Mutating a minibinder against a TfoX/Sxy family protein

The target is a TfoX/Sxy family DNA transformation protein from Bacteroidota.

Target sequence: MNTLSNIKNIGPKTVQMLHDIGISSLEDLLQADYREIKKRLIARGIRPHLNMFYAIEMGLQNRTWHSITEQEKREIQHILGMAE

Starting binder sequence: SIAAYLRGIDEQLARLERLAAQAPPDPEAERHIENMQEIFRKLKRRFEELRRRLEAGGPGGEEAEELAAEENLLERKFDSGVKYAQMLADELLQ

Nothing here has been measured: every structure and every effect on binding comes from computation.

Consider, as trial 1, L73M in the binder's third helix. Relative to the parent sequence, meaning the best design so far, predicted affinity is lowered. Leucine rests against the target's E75, I76 and I79. The longer, more flexible methionine keeps I79 but leaves the others for the target's D33 and Y34, while binder A69 loses touch with target E75. The new contacts apparently do not repay the old, and leucine stays.

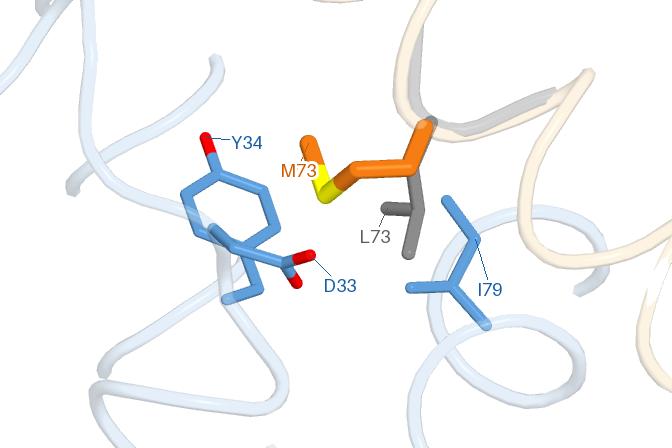
L73M near target D33, Y34 and I79, with the old binder laid onto the new pose, the old side chain gray, the new one orange and target residues blue. Dashes in these pictures mark polar contacts in a single prediction; the text goes by what most predictions agree on, which may be fewer bonds.

Trial 2 combines E65K with L73M, and this variant's computed affinity is seemingly lower than that of the parent sequence. Binder position 65, in the third helix, trades side-chain packing on target H78 for a backbone hydrogen bond to it. Methionine again leaves the target's E75 and I76, touching Y34 and I79. Since L73M is unfavorable alone, the lysine's own effect is unclear. Neither mutation is kept.

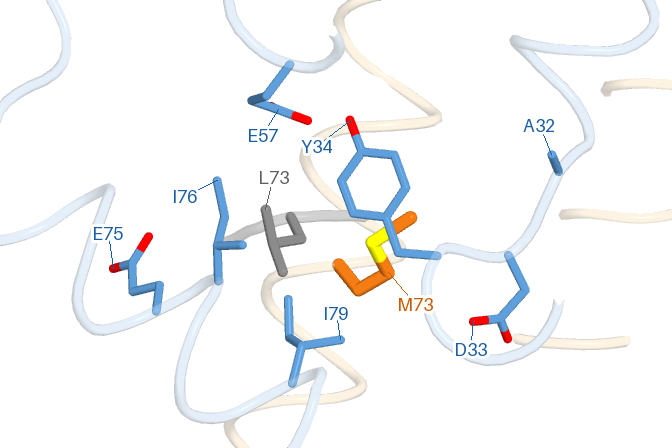
L73M among target residues including Y34, E75, I76 and I79.

Here's what A69E does in trial 3: it lowers predicted affinity. This third-helix alanine sits against target E75. Glutamate keeps that contact and adds packing and a hydrogen bond with target H78, but binder L73 comes away from target I76. Placing one carboxylate beside another may cost more than the hydrogen bond returns, and the alanine remains.

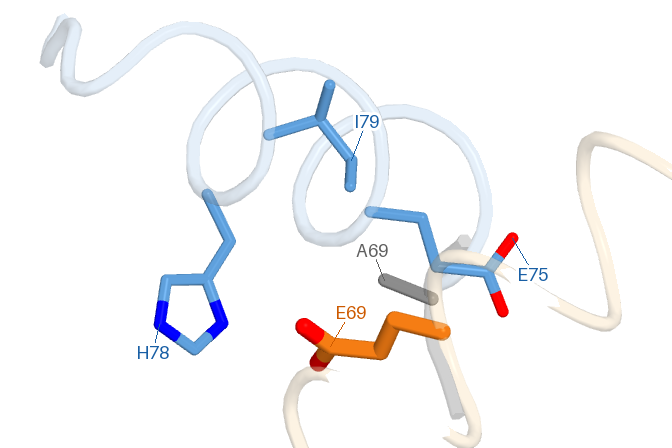
A69E beside target E75, H78 and I79.

In the R76I variant of trial 4, the modelled interaction with the target is greatly weakened. From the third helix, the arginine lies against target Q61 and E72 and forms salt bridges with target E72 and E75. Isoleucine has neither the reach nor the charge to serve this acidic patch, a likely reason for the loss. The variant cannot be placed reliably on the target and is dropped.

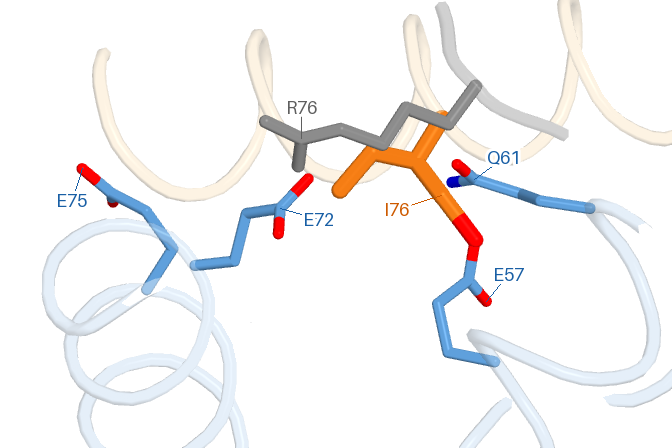
R76I with target E57, Q61, E72 and E75.

For trial 5, consider R46F in the second helix. Predicted affinity falls far below that of the parent sequence. The arginine packs and forms a salt bridge with target D33, although it also lies near the positive target R35. Phenylalanine would remove that repulsion along with the salt bridge, but no dependable binding arrangement emerges. The pairing with D33 seems to matter more, and arginine stays.

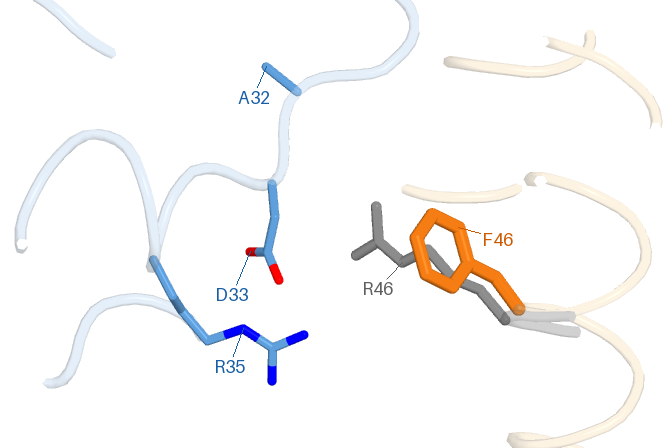
R46F near target A32, D33 and R35.

Trial 6 tests H32Y, whose affinity appears lower in the model than that of the parent sequence. This second-helix histidine touches and hydrogen bonds to the target's N2 and E27. Tyrosine is longer and carries its polar group farther out, so it may be unable to reach the same partners. Its placement is too uncertain to confirm this, and histidine is retained.

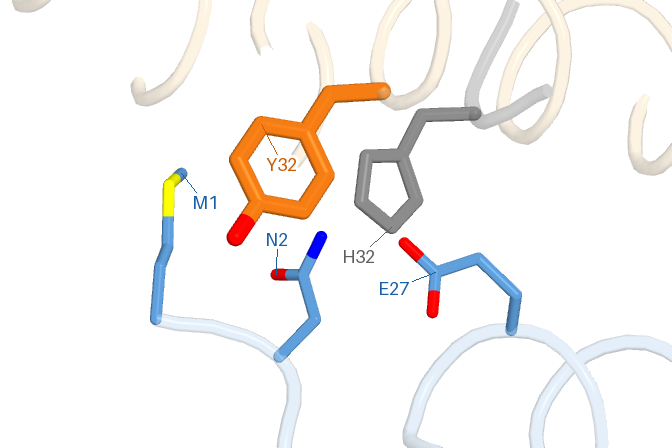
H32Y beside target M1, N2 and E27.

Here's what E66A does in trial 7: it leaves predicted affinity about unchanged. The glutamate, in the third helix, only grazes target I79, and alanine only grazes target H78 and I79. A few neighboring contacts shift, but a side chain so little engaged probably has little to lose. The parent sequence stands.

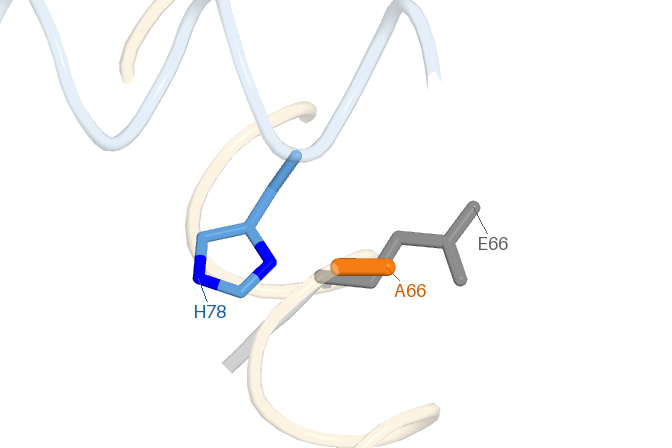
E66A near target H78.

In trial 8's E38R variant, the interaction is predicted to be strengthened. Both side chains merely brush target Q31 from the second helix, and the only other change is that binder H32 stops packing on target N2. The contacts therefore do not explain the gain, though a longer-range attraction to the target's acidic residues is possible. E38R enters the parent sequence.

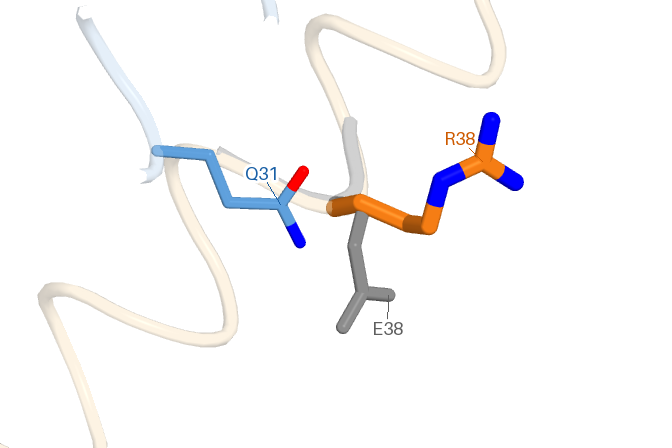
E38R beside target Q31.

Consider I39F, trial 9. Against the new parent sequence, computed affinity is lowered. The isoleucine, in the second helix, fits against target E27, L30 and Q31, whereas phenylalanine keeps only L30 and Q31. Binder M36 gains contact with target L30, but binder N35 loses its hydrogen bond to target E27 and binder L73 leaves target I76. The ring may be too bulky for this spot, and it is not adopted.

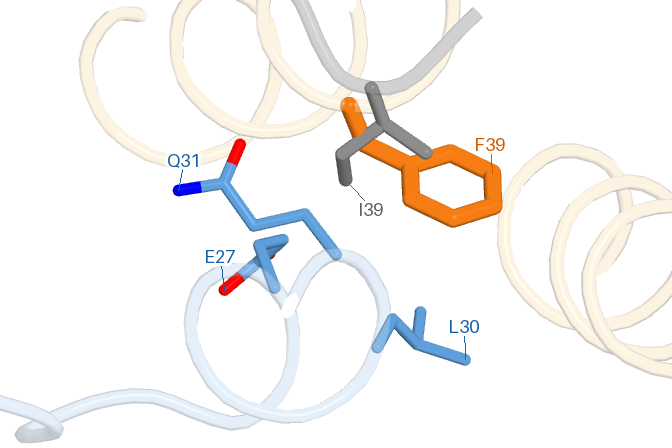
I39F against target E27, L30 and Q31.

Trial 10 makes N35H, and its predicted affinity is seemingly far lower than that of the parent sequence. The second-helix asparagine lies against target E27 and hydrogen bonds to it. Histidine can also donate a hydrogen bond, but its larger ring presents the donor differently, and the model finds no convincing fit. Geometry probably matters here as much as polarity, so asparagine stays.

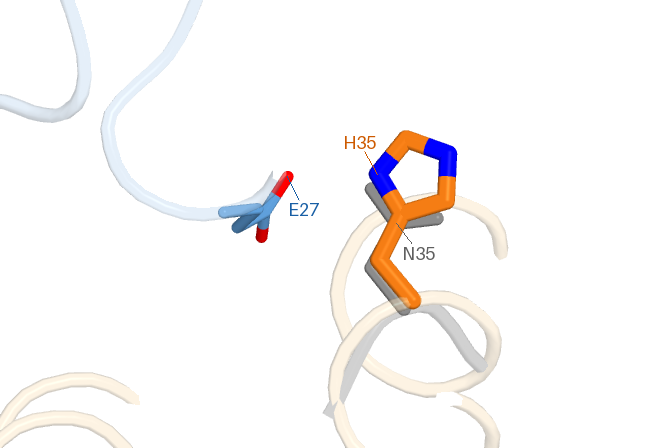
N35H beside target E27.

Here's what trial 11's E28N does: it keeps modelled affinity roughly where it was. The glutamate, early in the second helix, hardly reaches target M1, and asparagine makes no consistent target contact. Binder H32 stops packing on target E27, apparently at little cost. This position seems peripheral, and the mutation is not carried forward.

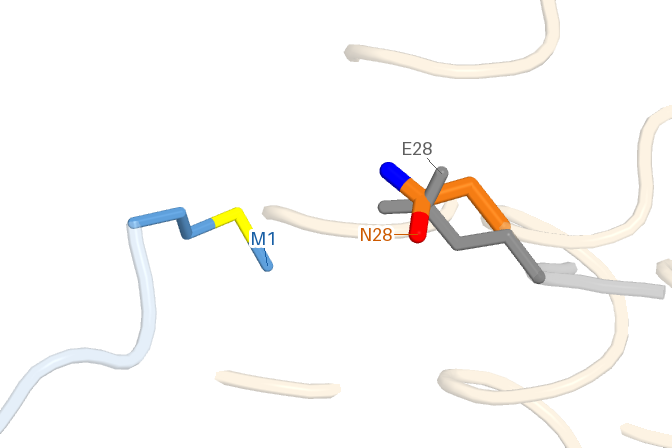
E28N near target M1.

In the N72L variant of trial 12, the predicted interaction is much weaker. This third-helix asparagine packs on target E75 and hydrogen bonds to it. Leucine preserves the packing but offers the carboxylate no polar partner. Across the interface, binder H32 and N35 also lose their hydrogen bonds to target E27, which suggests that the whole binder sits less well. Asparagine is kept.

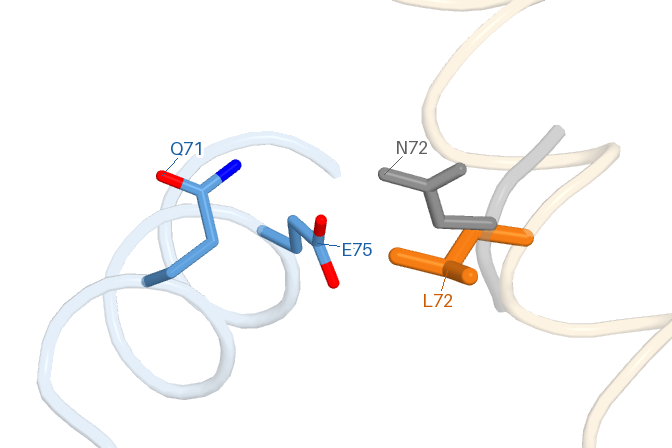
N72L with target Q71 and E75.

Consider E70L together with R76D, both in the third helix, as trial 13. Predicted affinity is sharply lowered. In the parent sequence, E70 forms a salt bridge with target R35 and touches target I79, while R76 forms one with target E75. Leucine cannot pair with a charge, and aspartate would face an acidic patch. No trustworthy complex results, and both mutations are discarded. Losing R76 alone was already costly in trial 4, so E70L cannot be judged separately.

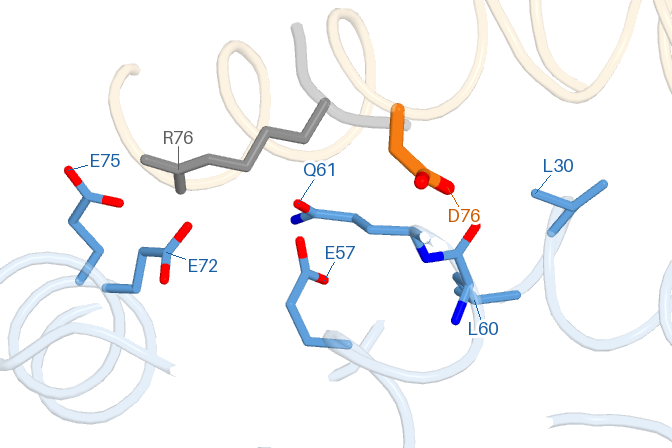
R76D near target E57, Q61, E72 and E75, with the variant laid onto the earlier design's pose.

Trial 14 pairs A69V with R76A, and computed affinity appears far lower than for the parent sequence. Valine adds branched bulk where alanine meets target E75, while R76A removes the side chain that reaches target Q61, E72 and E75. The variant's position on the target is unresolved, and it is set aside. The loss of arginine could explain this result, as in trials 4 and 13, leaving the valine's share unknown.

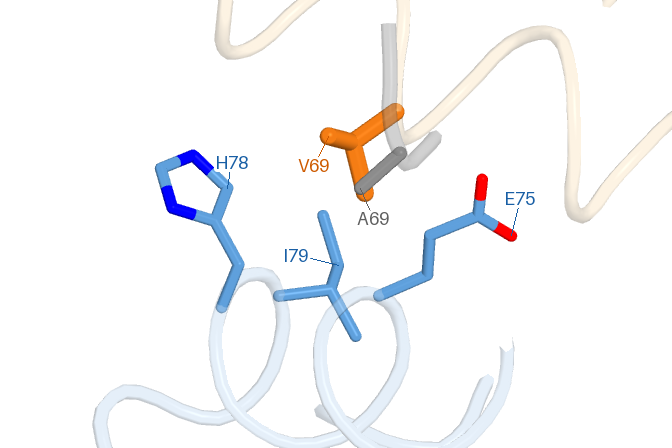
A69V beside target E75, H78 and I79.

Here's what E28F does in trial 15: it reduces predicted affinity. Like glutamate, phenylalanine scarcely touches target M1. Binder H32 stops packing on target E27, as it did with the tolerated E28N, but now binder N35 also loses its hydrogen bond to E27. A large ring here may disturb that polar cluster indirectly. Glutamate remains.

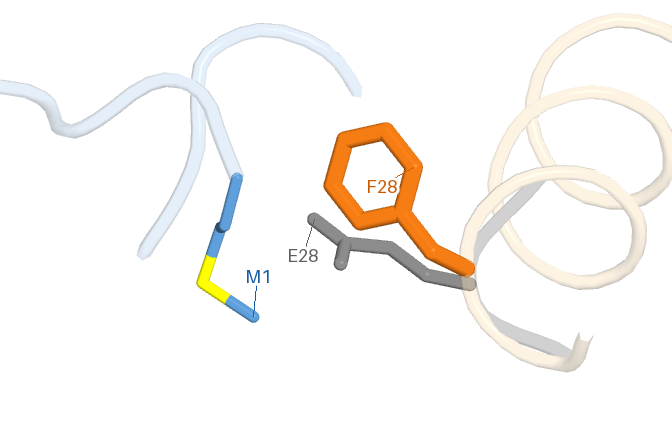
E28F near target M1.

In the K77R variant, trial 16, the modelled interaction is greatly strengthened. The third-helix lysine donates hydrogen bonds to the backbone of target L29, L30 and A32. Arginine keeps these and also packs against target L30 and L60. Its broad, flat guanidinium group plausibly fills the site better while still satisfying the backbone carbonyls. K77R joins E38R in the parent sequence.

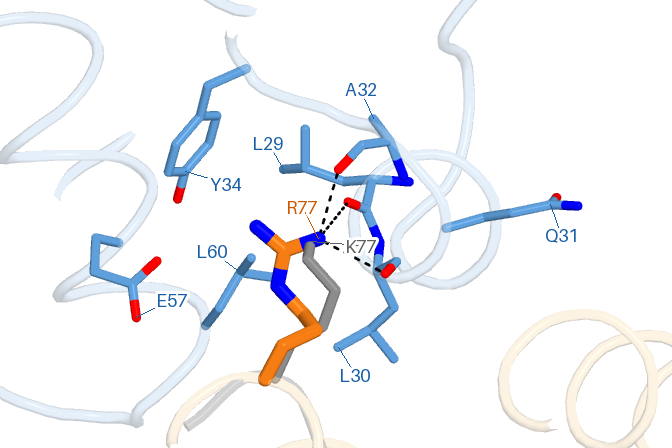
K77R among target residues including L29, L30, A32 and L60.

Consider K83R with A85L, both in the third helix, for trial 17. Relative to the parent sequence, predicted affinity is raised. Where lysine only skimmed target Q61, arginine packs on it and hydrogen bonds to the backbone of target L60. Position 85 makes no lasting target contact with either side chain. Binder S80 now packs on target L60, and binder Y84 and M87 on target M1, although binder R76 loses a salt bridge to target E72. The arginine's contacts offer one explanation, but leucine could act within the binder, and neither is tested alone. Both are carried forward.

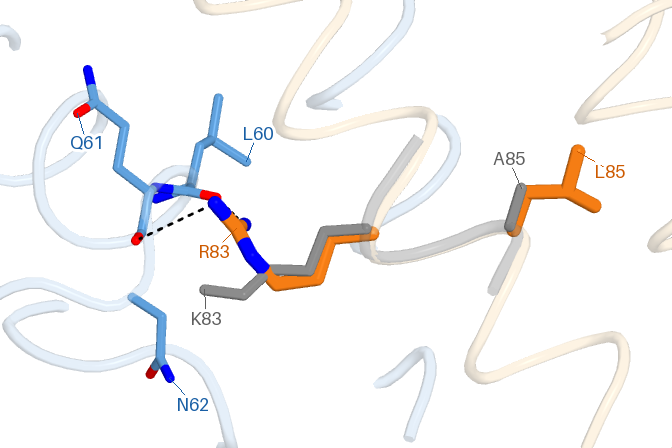
K83R and A85L with target L60, Q61 and N62.

Trial 18 returns to L73M, and the variant's predicted affinity is seemingly about the same as that of the updated parent sequence. Methionine again gives up target E75, but this time it holds target I76 as well as I79, and adds target Y34 and E57. Binder R76 also regains its salt bridge to target E72. Keeping I76 may be why methionine fares differently than in trials 1 and 2, a reminder that a mutation's effect depends on its background. With no clear gain, leucine stays.

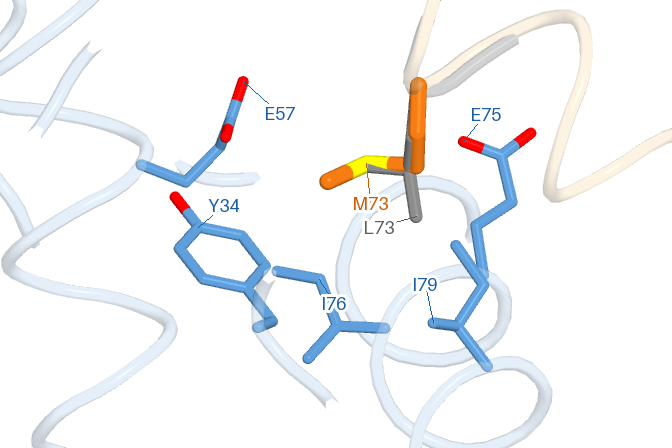
L73M among target Y34, E57, E75, I76 and I79.

Here's what Y84D does in trial 19: it drastically lowers predicted affinity. The third-helix tyrosine lies across target M1, L26, E27 and L30 and hydrogen bonds to E27. Aspartate only brushes target N62, and the binder shifts on the target, pulling binder H32 away from target N2 and E27. New contacts, including a salt bridge from binder E66 to target R35, do not compensate. A short, negative side chain seems poorly suited to a greasy patch beside a glutamate, and tyrosine is retained.

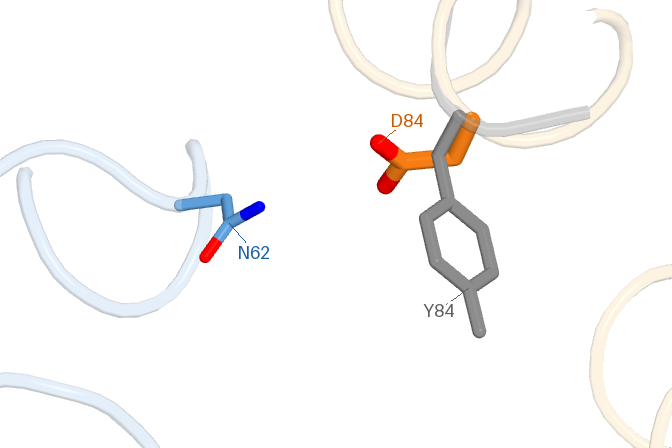
Y84D near target N62, with the old binder laid onto the new pose.

The best design overall is that of trial 17, carrying E38R, K77R, K83R and A85L. It is predicted to bind far better than the starting design, with a confidently modelled interface.

Final binder sequence: SIAAYLRGIDEQLARLERLAAQAPPDPEAERHIENMQRIFRKLKRRFEELRRRLEAGGPGGEEAEELAAEENLLERRFDSGVRYLQMLADELLQ

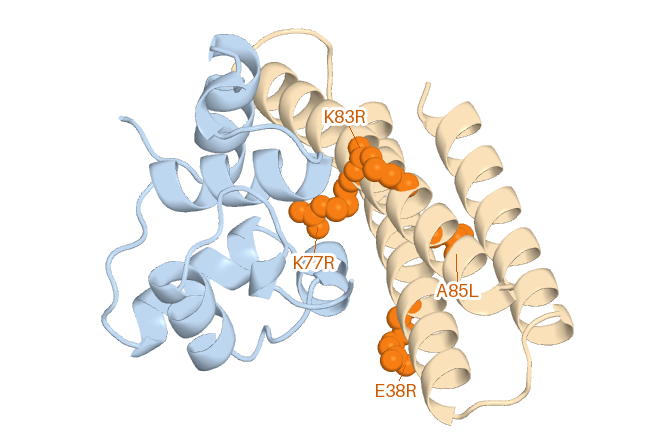
The whole final complex, with the target pale blue, the binder pale orange and side chains that differ from the start as orange spheres.

The predictions favor a binder whose second and third helices meet this target's acidic residues and backbone with hydrogen bond donors. Binder R76 serves the patch around target E75, and R46 pairs with target D33. Arginine is clearly preferred to lysine at binder position 77, where it combines backbone hydrogen bonds with packing on target L30 and L60. It is also favored at 38, for reasons the contacts do not show, and at 83, at least alongside L85. Compact polar side chains suit the binder positions beside target glutamates: H32 and N35 at E27, and N72 at E75.

For packing, the predictions favor binder Y84 over target M1, L26 and L30, isoleucine at 39, a small residue at 69, and a side chain at 73 that stays on target I76 and I79. Binder position 66 tolerates alanine and 28 tolerates asparagine. They argue against removing the arginine at 46 or 76, putting new or larger rings at 28, 32, 35 or 39, making 72 hydrophobic, or placing an acidic side chain at 69 or 84.